Target, a cyanovirin-N domain-containing protein from Dikarya: MQFNRLTLLIAAAALTGLSQAYVVQLYTGTECTGDSWERNVWDNTCAHEKGFQSFRMTTNGGSLQLMTIYSPQACAGVSTFQGCVTGVNSITLGQCFNAVNGAGGSNALSSYSSAAHCPN

Starting binder, an antibody Fv: VH: EVQLVQSGAEVKKPGSSVKVSCKASGGTFRDYAISWVRQAPGQGLEWMGVISPIFDNTNYAQKFQGRVTITADESTSTAYMELSSLRSEDTAVYYCARTNIPGGDDSGLEYWGQGTLVTVSS VL: NFMLTQPHSVSESPGKTVTISCTRSSGSIGVNYVQWYQQRPGSAPTTVIYDDNKRPSGVPDRFSGSIDSSSNSASLTISGLKTEDEADYYCQSYDDDVDHKVFGGGTKLTVL

This is the structural model for those sequences.
Amino acid sequence: MQFNRLTLLIAAAALTGLSQAYVVQLYTGTECTGDSWERNVWDNTCAHEKGFQSFRMTTNGGSLQLMTIYSPQACAGVSTFQGCVTGVNSITLGQCFNAVNGAGGSNALSSYSSAAHCPN
Amino acid sequence: EVQLVQSGAEVKKPGSSVKVSCKASGGTFRDYAISWVRQAPGQGLEWMGVISPIFDNTNYAQKFQGRVTITADESTSTAYMELSSLRSEDTAVYYCARTNIPGGDDSGLEYWGQGTLVTVSS
Amino acid sequence: NFMLTQPHSVSESPGKTVTISCTRSSGSIGVNYVQWYQQRPGSAPTTVIYDDNKRPSGVPDRFSGSIDSSSNSASLTISGLKTEDEADYYCQSYDDDVDHKVFGGGTKLTVL
């Protein structure tokens, strides 16, 4: 299922300018431990989530997409992680990252295209 | 207090278009996504699409892709839904609804307009 | 792309407890938040549960929401049932594969 949907989304974005999504596996514990679930995060959206402390990106999205992860408010408050989904020095697929701060874990992720932050 | 006030009922002929307005008050208009949801007589709720002014983003349900246009005017705090090529099955009450979480266009619809009946008949 | 299936109607006596189910057809119910809306005849919907199990201000605590991963469903439970609870109830979730909201078909609750 995920391969077919991802393939369609990438092709559609290339042909029509539709937005793309990066995909993460989110974990309740640090170091990608505990219960986990998958989330597609569409560009120019805010994904509001049940609390998590770590993640892996399992599918990178389109060029220019900047992942930002937040605590304690949905797509507001303090960033617990930020990185580009493609390109030089981008988030490595499958690598585990903690997304915590001194107050605890995270509860939102955004994608936002930024040529300034995420040049190709 | 958040309020969504919609334009009045309309009667339209098949093949025409309708544009329903939704004026929001309370809070910062730009921060919150507004969805459009319709309900045909005796039927359930059907999501049509969303506008997220903060991200400058719209998204439409596949069923309405090509016929629906959702826009927003930040200067008047008003969202609009335009549905073209109307058919009798488009007869419904059309609602605008807003999230309670800034930027959260995947979030629930906390505030609802009063609904606008659109009747499509020859 | 998934559907949310609800029973068409449920009924129960005042003072009793009713549970309305909302079953997701594909993918896990637990990966996206579920909302519940109440719609009385002639009125716009109002939220009674958001984010699976939270109540907006003003909604009585006899309304509760839960998620059951084994049946892949969400549930709205109304205890101490009152005649004013007679309404249509809709579950709603988000499909992050296509960035769309999805409503269940609705359940008519009759209080006998």
């Amino acid at each position: 299922m995920q391969f077919n949907r991802l393939t369609l989304l990438i092709a559609a974005a290339a042909l029509t300018g539709l937005s793309q999504a990066y995909v993460v596996q989110l974990y309740t514990g640090t170091e990608c431990t505990g219960d986990s679930w998958e989330r597609n995060v569409w560009d120019n959206t805010c994904a509001h989530e049940k609390g998590f402390q770590s993640f892996r990106m399992t599918t990178n999205g389109g060029s220019l997409q900047l992942m930002t992860i937040y605590s304690p408010q949905a797509c507001a408050g303090v960033s617990t992680f930020q990185g580009c989904v493609t390109g030089v020095n981008s988030i490595t697929l499958g690598q585990c990252f903690n997304a915590v701060n001194g107050a605890g874990g995270s509860n939102a992720l955004s994608s936002y295209s930024s040529a300034a932050h995420c040049p190709n | 207090e958040v309020q969504l006030v919609q334009s009045g009922a309309e009667v339209k002929k098949p093949g025409s278009s309708v544009k329903v307005s939704c004026k929001a008050s309370g809070g910062t208009f730009r921060d919150y996504a507004i969805s459009w949801v319709r309900q045909a007589p005796g039927q359930g709720l059907e999501w049509m699409g969303v506008i997220s002014p903060i991200f400058d983003n719209t998204n439409y349900a596949q069923k309405f892709q090509g016929r629906v246009t959702i826009t927003a005017d930040e200067s008047t705090s008003t969202a609009y839904m335009e549905l073209s090529s109307l058919r009798s099955e488009d007869t419904a009450v059309y609602y605008c609804a807003r999230t309670n979480i800034p930027g959260g266009d995947d979030s629930g619809l906390e505030y609802w307009g009063q609904g606008t009946l659109v009747t499509v008949s020859s | 792309n998934f559907m949310l299936t609800q029973p068409h109607s449920v009924s129960e006596s005042p003072g009793k407890t009713v549970t309305i189910s909302c079953t997701r057809s594909s993918g896990s119910i637990g990966v996206n938040y579920v909302q519940w809306y109440q719609q009385r005849p002639g009125s716009a919907p109002t939220t009674v549960i958001y984010d699976d199990n939270k109540r907006p201000s003003g909604v009585p605590d006899r309304f509760s929401g839960s998620i059951d991963s084994s049946s892949n469903s969400a549930s709205l439970t109304i205890s101490g049932l009152k005649t004013e609870d007679e309404a249509d109830y809709y579950c709603q979730s988000y499909d992050d594969d296509v960035d769309h909201k999805v409503f269940g078909g609705g359940t008519k609750l009759t209080v006998l």

The site comprises target strand residues W37 to N40, W42 and N44 to E49, with loop residues K50 and Q73. Binder residues are prefixed VH or VL and numbered sequentially along each chain, and unprefixed residues belong to the target. All complexes are computed models, and all binding outcomes are predictions rather than measurements. Each design is made from, and compared with, the best so far, called the parent.

Design 1 combines VL G30S and VL Y33N in CDR-L1. The glycine backbone hydrogen-bonds to K50, while the tyrosine lies against H48, E49 and K50 and bonds to the backbone of the latter two. In this binder, the pair is predicted to reduce binding. No reliable pose emerges. Losing the aromatic ring may be responsible, but neither mutation is tested alone.

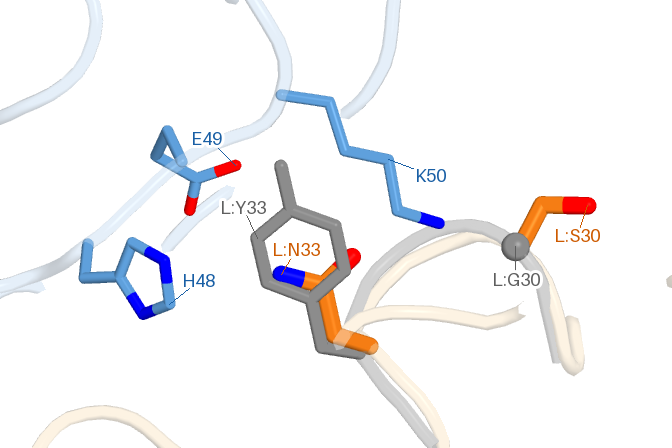
VL Y33N and VL G30S are overlaid on the parent's pose near H48, E49 and K50, with old side chains gray, new ones orange and target residues blue. These views use one predicted model apiece and draw its polar contacts as dashes; the text follows the consensus of the predictions, so the two can differ.

Design 2 makes VL D96S in CDR-L3. The aspartate sits against R39 and N40, forms a salt bridge with R39, and hydrogen-bonds to N40 and, through its backbone, W42. As a result of the mutation, predicted affinity declines. The binder cannot be placed confidently, plausibly because serine lacks the charge to pair with R39.

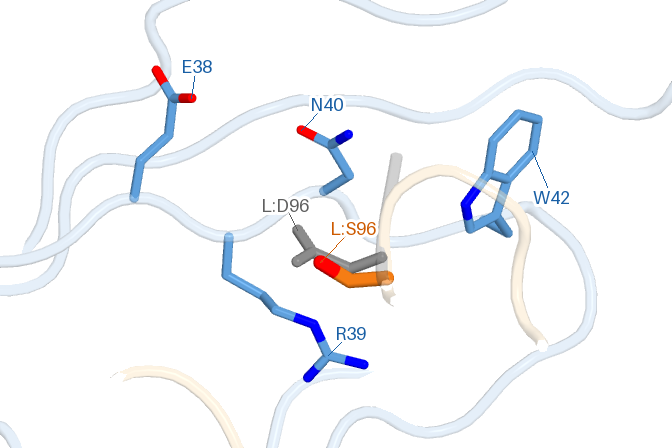
VL D96S is shown with E38, R39, N40 and W42.

Design 3 pairs VH D105N in CDR-H3 with VL D51H in CDR-L2. The former aspartate rests on T45, and the latter grazes H48. With both mutations introduced, modelled affinity falls. Each removes a negative charge, but the pose is uncertain and their effects cannot be separated.

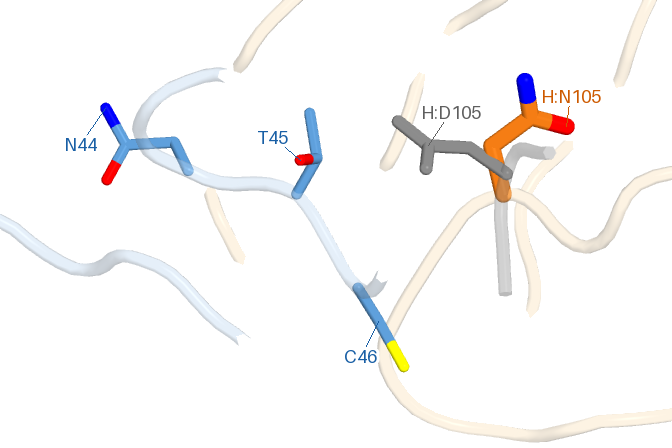
VH D105N is overlaid on the parent's pose beside N44, T45 and C46.

Design 4 makes VL V31S, replacing a CDR-L1 valine that brushes W37, E38 and E49. Carrying it, the binder forms a predicted interaction that roughly matches the parent's. Serine keeps only a faint contact with W37, suggesting that valine contributes little here. The starting binder remains the parent.

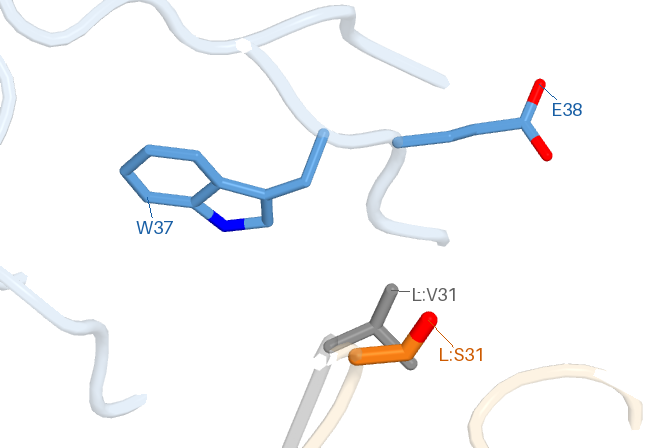
VL V31S is shown beside W37 and E38.

Design 5 makes VL D97S, where the CDR-L3 aspartate hydrogen-bonds to N40. In this binder, the mutation boosts predicted binding. Serine only skims N40 and W42, so new contacts do not explain the gain, although shedding a charge with no salt-bridge partner may help. This design becomes the parent.

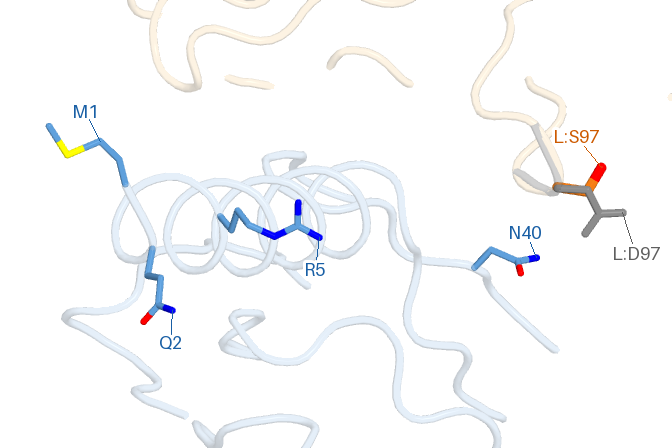
VL D97S is shown with M1, Q2, R5 and N40.

Design 6 makes VL D96T at the aspartate that still engages R39, N40 and W42. As a result, much predicted affinity is lost. No dependable pose is found. Like serine, threonine offers a hydroxyl, which probably cannot replace a carboxylate facing arginine.

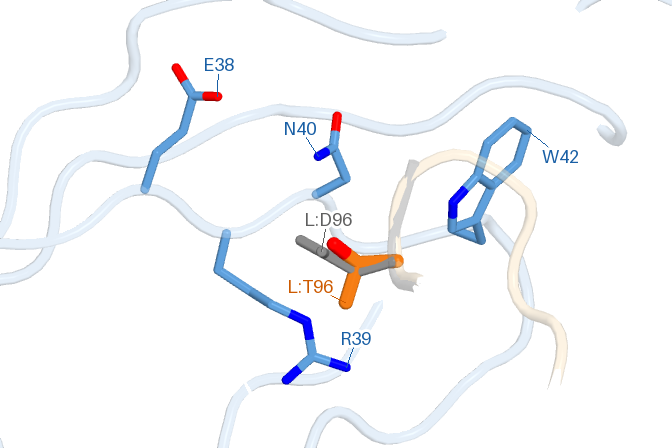
VL D96T is overlaid on the parent's pose with E38, R39, N40 and W42.

Design 7 combines VH G104K, at a CDR-H3 glycine grazing C46, with VL D96I, at the aspartate paired with R39. With these introduced, computed affinity falls sharply, and the pose is unresolved. Isoleucine cannot make the polar side-chain bonds and lysine may crowd its loop, though the share of each is unknown.

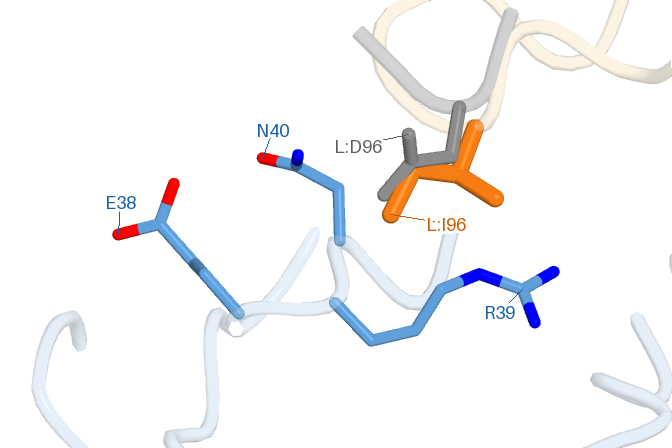
VL D96I is overlaid on the parent's pose near E38, R39 and N40.

Design 8 makes VL N32Y, at a CDR-L1 asparagine in light contact with R39 and K50. Carrying it, the binder is predicted to interact far more weakly than the parent. The new contacts are uncertain, but the position may lack room for a ring.

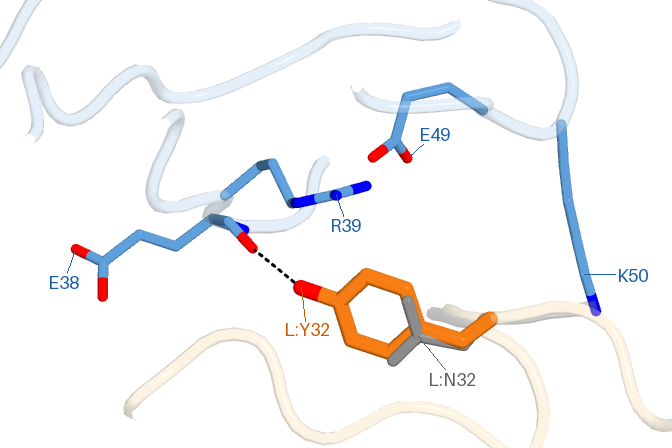
VL N32Y is shown among E38, R39, E49 and K50.

Design 9 makes VL D51P, at an aspartate that hydrogen-bonds to H48 in the current parent. In this binder, the mutation greatly reduces predicted binding and leaves no trustworthy pose. Proline cannot supply that bond and may also distort CDR-L2.

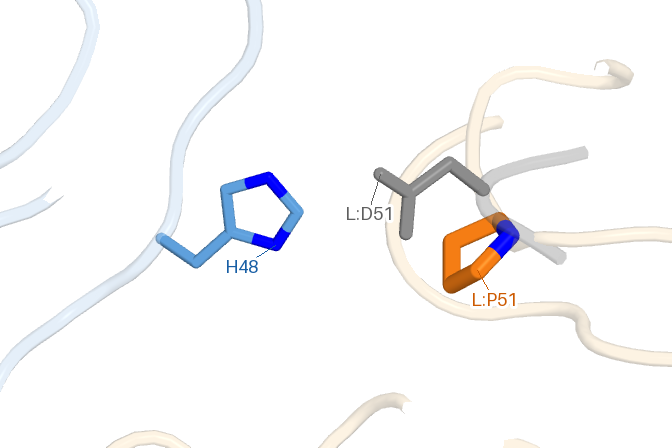
VL D51P is overlaid on the parent's pose beside H48.

Design 10 combines VL Y33F and VL Y94F. The first tyrosine lies against H48, E49 and K50, and the second, in CDR-L3, against R39. As a result of the pair, predicted affinity is gained. VL F33 preserves the packing, whereas VL F94 only brushes R39. The hydroxyls appear dispensable, and removing them may ease burial of the rings, but neither mutation can be credited alone. Both are carried forward.

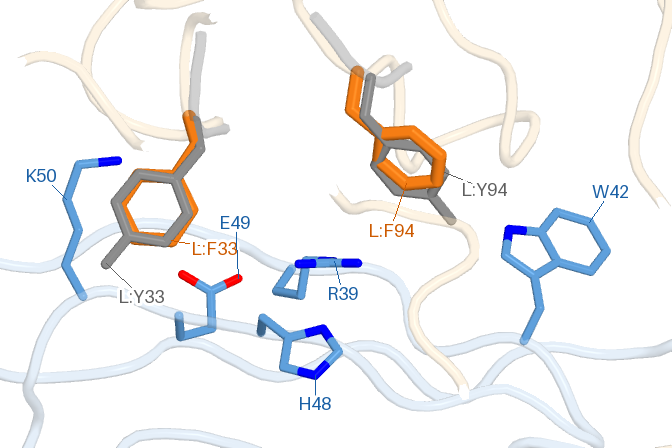
VL Y33F and VL Y94F are shown with R39, W42, H48, E49 and K50.

Design 11 makes VL D99N, at a CDR-L3 aspartate resting on W42. With it introduced, predicted affinity rises markedly. Asparagine keeps the same contact, and a neutral amide probably costs less than a carboxylate to withdraw from water beside tryptophan. This design becomes the parent.

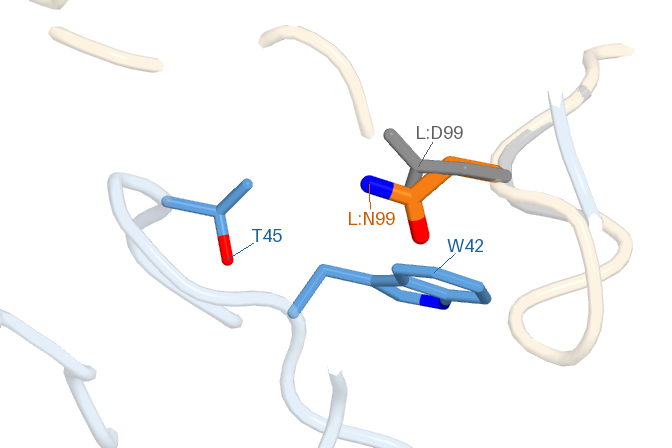
VL D99N is shown near W42 and T45, with the earlier binder overlaid on the new pose.

Design 12 makes VL D96H, at the aspartate bonded to R39, N40 and W42. Carrying it, the binder forms a far weaker modelled interaction than the parent. In a shifted pose, histidine contacts E38, R39 and N40 and keeps hydrogen bonds to N40 and W42, but the salt bridge is gone. Together with the serine and threonine results, this suggests that the negative charge matters most.

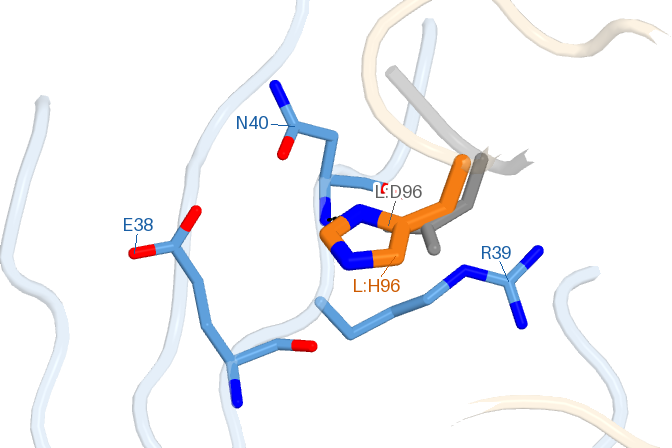
VL D96H is shown against E38, R39 and N40.

Design 13 makes VH D56M, at a CDR-H2 position with no persistent target contact. In this binder, the mutation reduces predicted binding. Methionine also finds no stable partner, but the pose moves: VH F55 leaves T45 and C46, while VL F33 picks up H48, a contact this parent lacks. The effect is probably indirect.

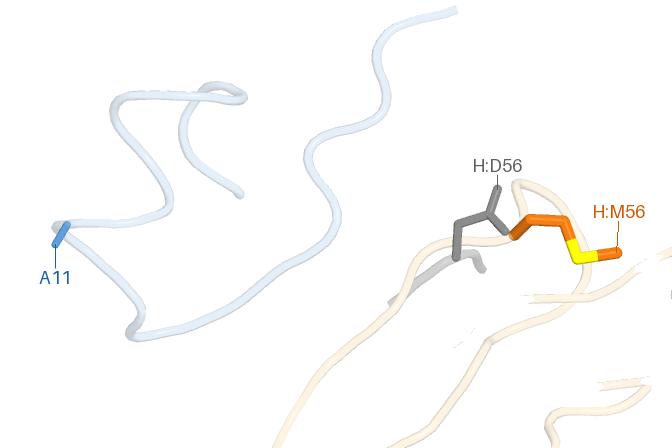
VH D56M is shown with A11.

Design 14 combines VH F55V and VL V31I. The CDR-H2 phenylalanine covers N44, T45 and C46, and the valine now rests on W37. As a result of the pair, predicted affinity is reduced. In an altered pose, VH V55 meets N44 and Y112, while VL I31 only skims W37, E38, E49 and K50. Contacts gained elsewhere with T45 and H48 apparently do not compensate. The missing ring is a plausible cause, though it is not isolated.

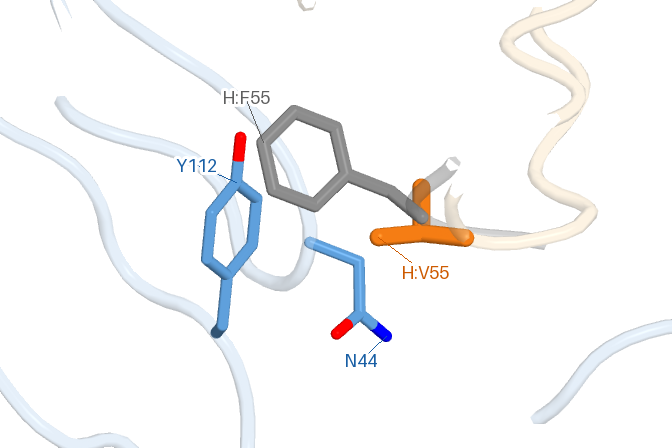
VH F55V is shown near N44 and Y112, with the parent overlaid on the new pose.

Design 15 makes VL F33E, replacing the ring that lies on E49 and K50. With it introduced, modelled affinity falls steeply. The binder shifts, and glutamate hardly reaches K50. Lost aromatic packing is the likely cause, perhaps compounded by repulsion from E49.

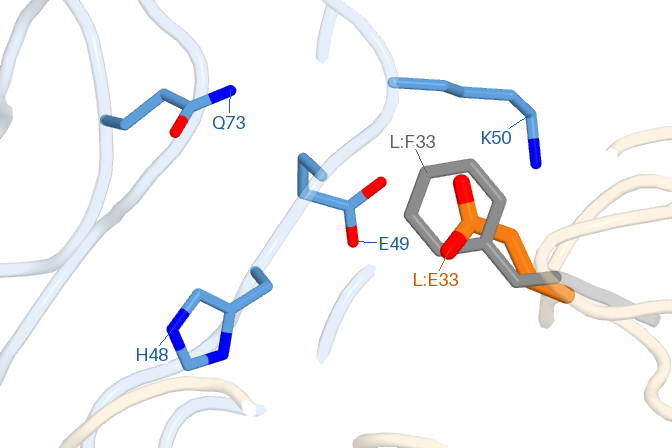
VL F33E is shown with H48, E49, K50 and Q73.

Design 16 combines VH F55S and VL D96G, replacing the ring over N44 to C46 and the aspartate at R39, N40 and W42. Carrying both, the binder is expected to interact far more weakly than the parent. In a displaced pose, serine grazes D43 and N44, and glycine grazes R39 and N40. VH N57 gains a hydrogen bond to the D43 backbone, but VH D106 approaches the like-charged E49. Both truncations may contribute.

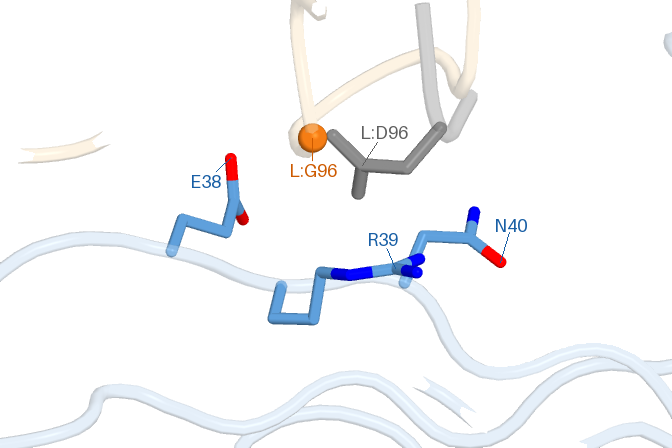
VL D96G is shown beside E38, R39 and N40.

Design 11 is the best overall, carrying VL Y33F, VL Y94F, VL D97S and VL D99N. It is predicted to bind far better than the starting binder, with moderate confidence in the modelled interface.

Its sequence is: VH: EVQLVQSGAEVKKPGSSVKVSCKASGGTFRDYAISWVRQAPGQGLEWMGVISPIFDNTNYAQKFQGRVTITADESTSTAYMELSSLRSEDTAVYYCARTNIPGGDDSGLEYWGQGTLVTVSS VL: NFMLTQPHSVSESPGKTVTISCTRSSGSIGVNFVQWYQQRPGSAPTTVIYDDNKRPSGVPDRFSGSIDSSSNSASLTISGLKTEDEADYYCQSFDDSVNHKVFGGGTKLTVL

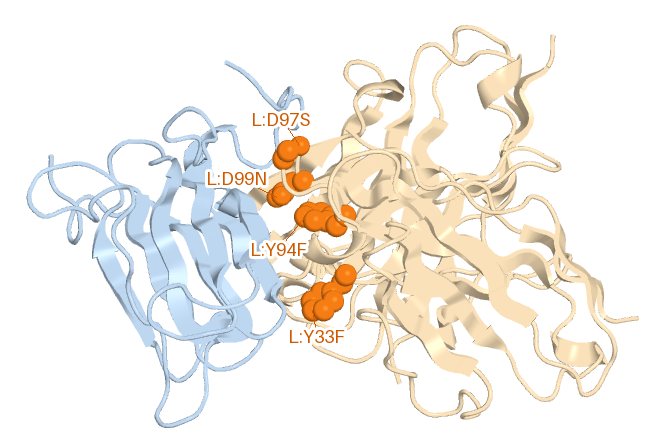
The whole complex shows the target in pale blue, the binder in pale orange and the side chains that differ from the start as orange spheres.

Against this target, the predictions favor acidic side chains where they meet basic ones. Aspartate at VL 96 is the best supported, pairing with R39 and bonding to N40, and every design that replaces it fares worse. VH D106 at R39 and H48, VL D52 at K50 and VH I101 at H48 also carry the modelled interface, although none is varied. Elsewhere in CDR-L3, neutral polar residues are preferred: serine at VL 97 and especially asparagine at VL 99, against W42.

The predictions also favor aromatic rings at VL 33, over E49 and K50, and probably at VH 55, over N44 to C46, with phenylalanine suitable at both and at VL 94. They argue against an acid at VL 33, a bulky ring at VL 32, proline at VL 51 and methionine at VH 56, even though that last position makes no steady contact with the target.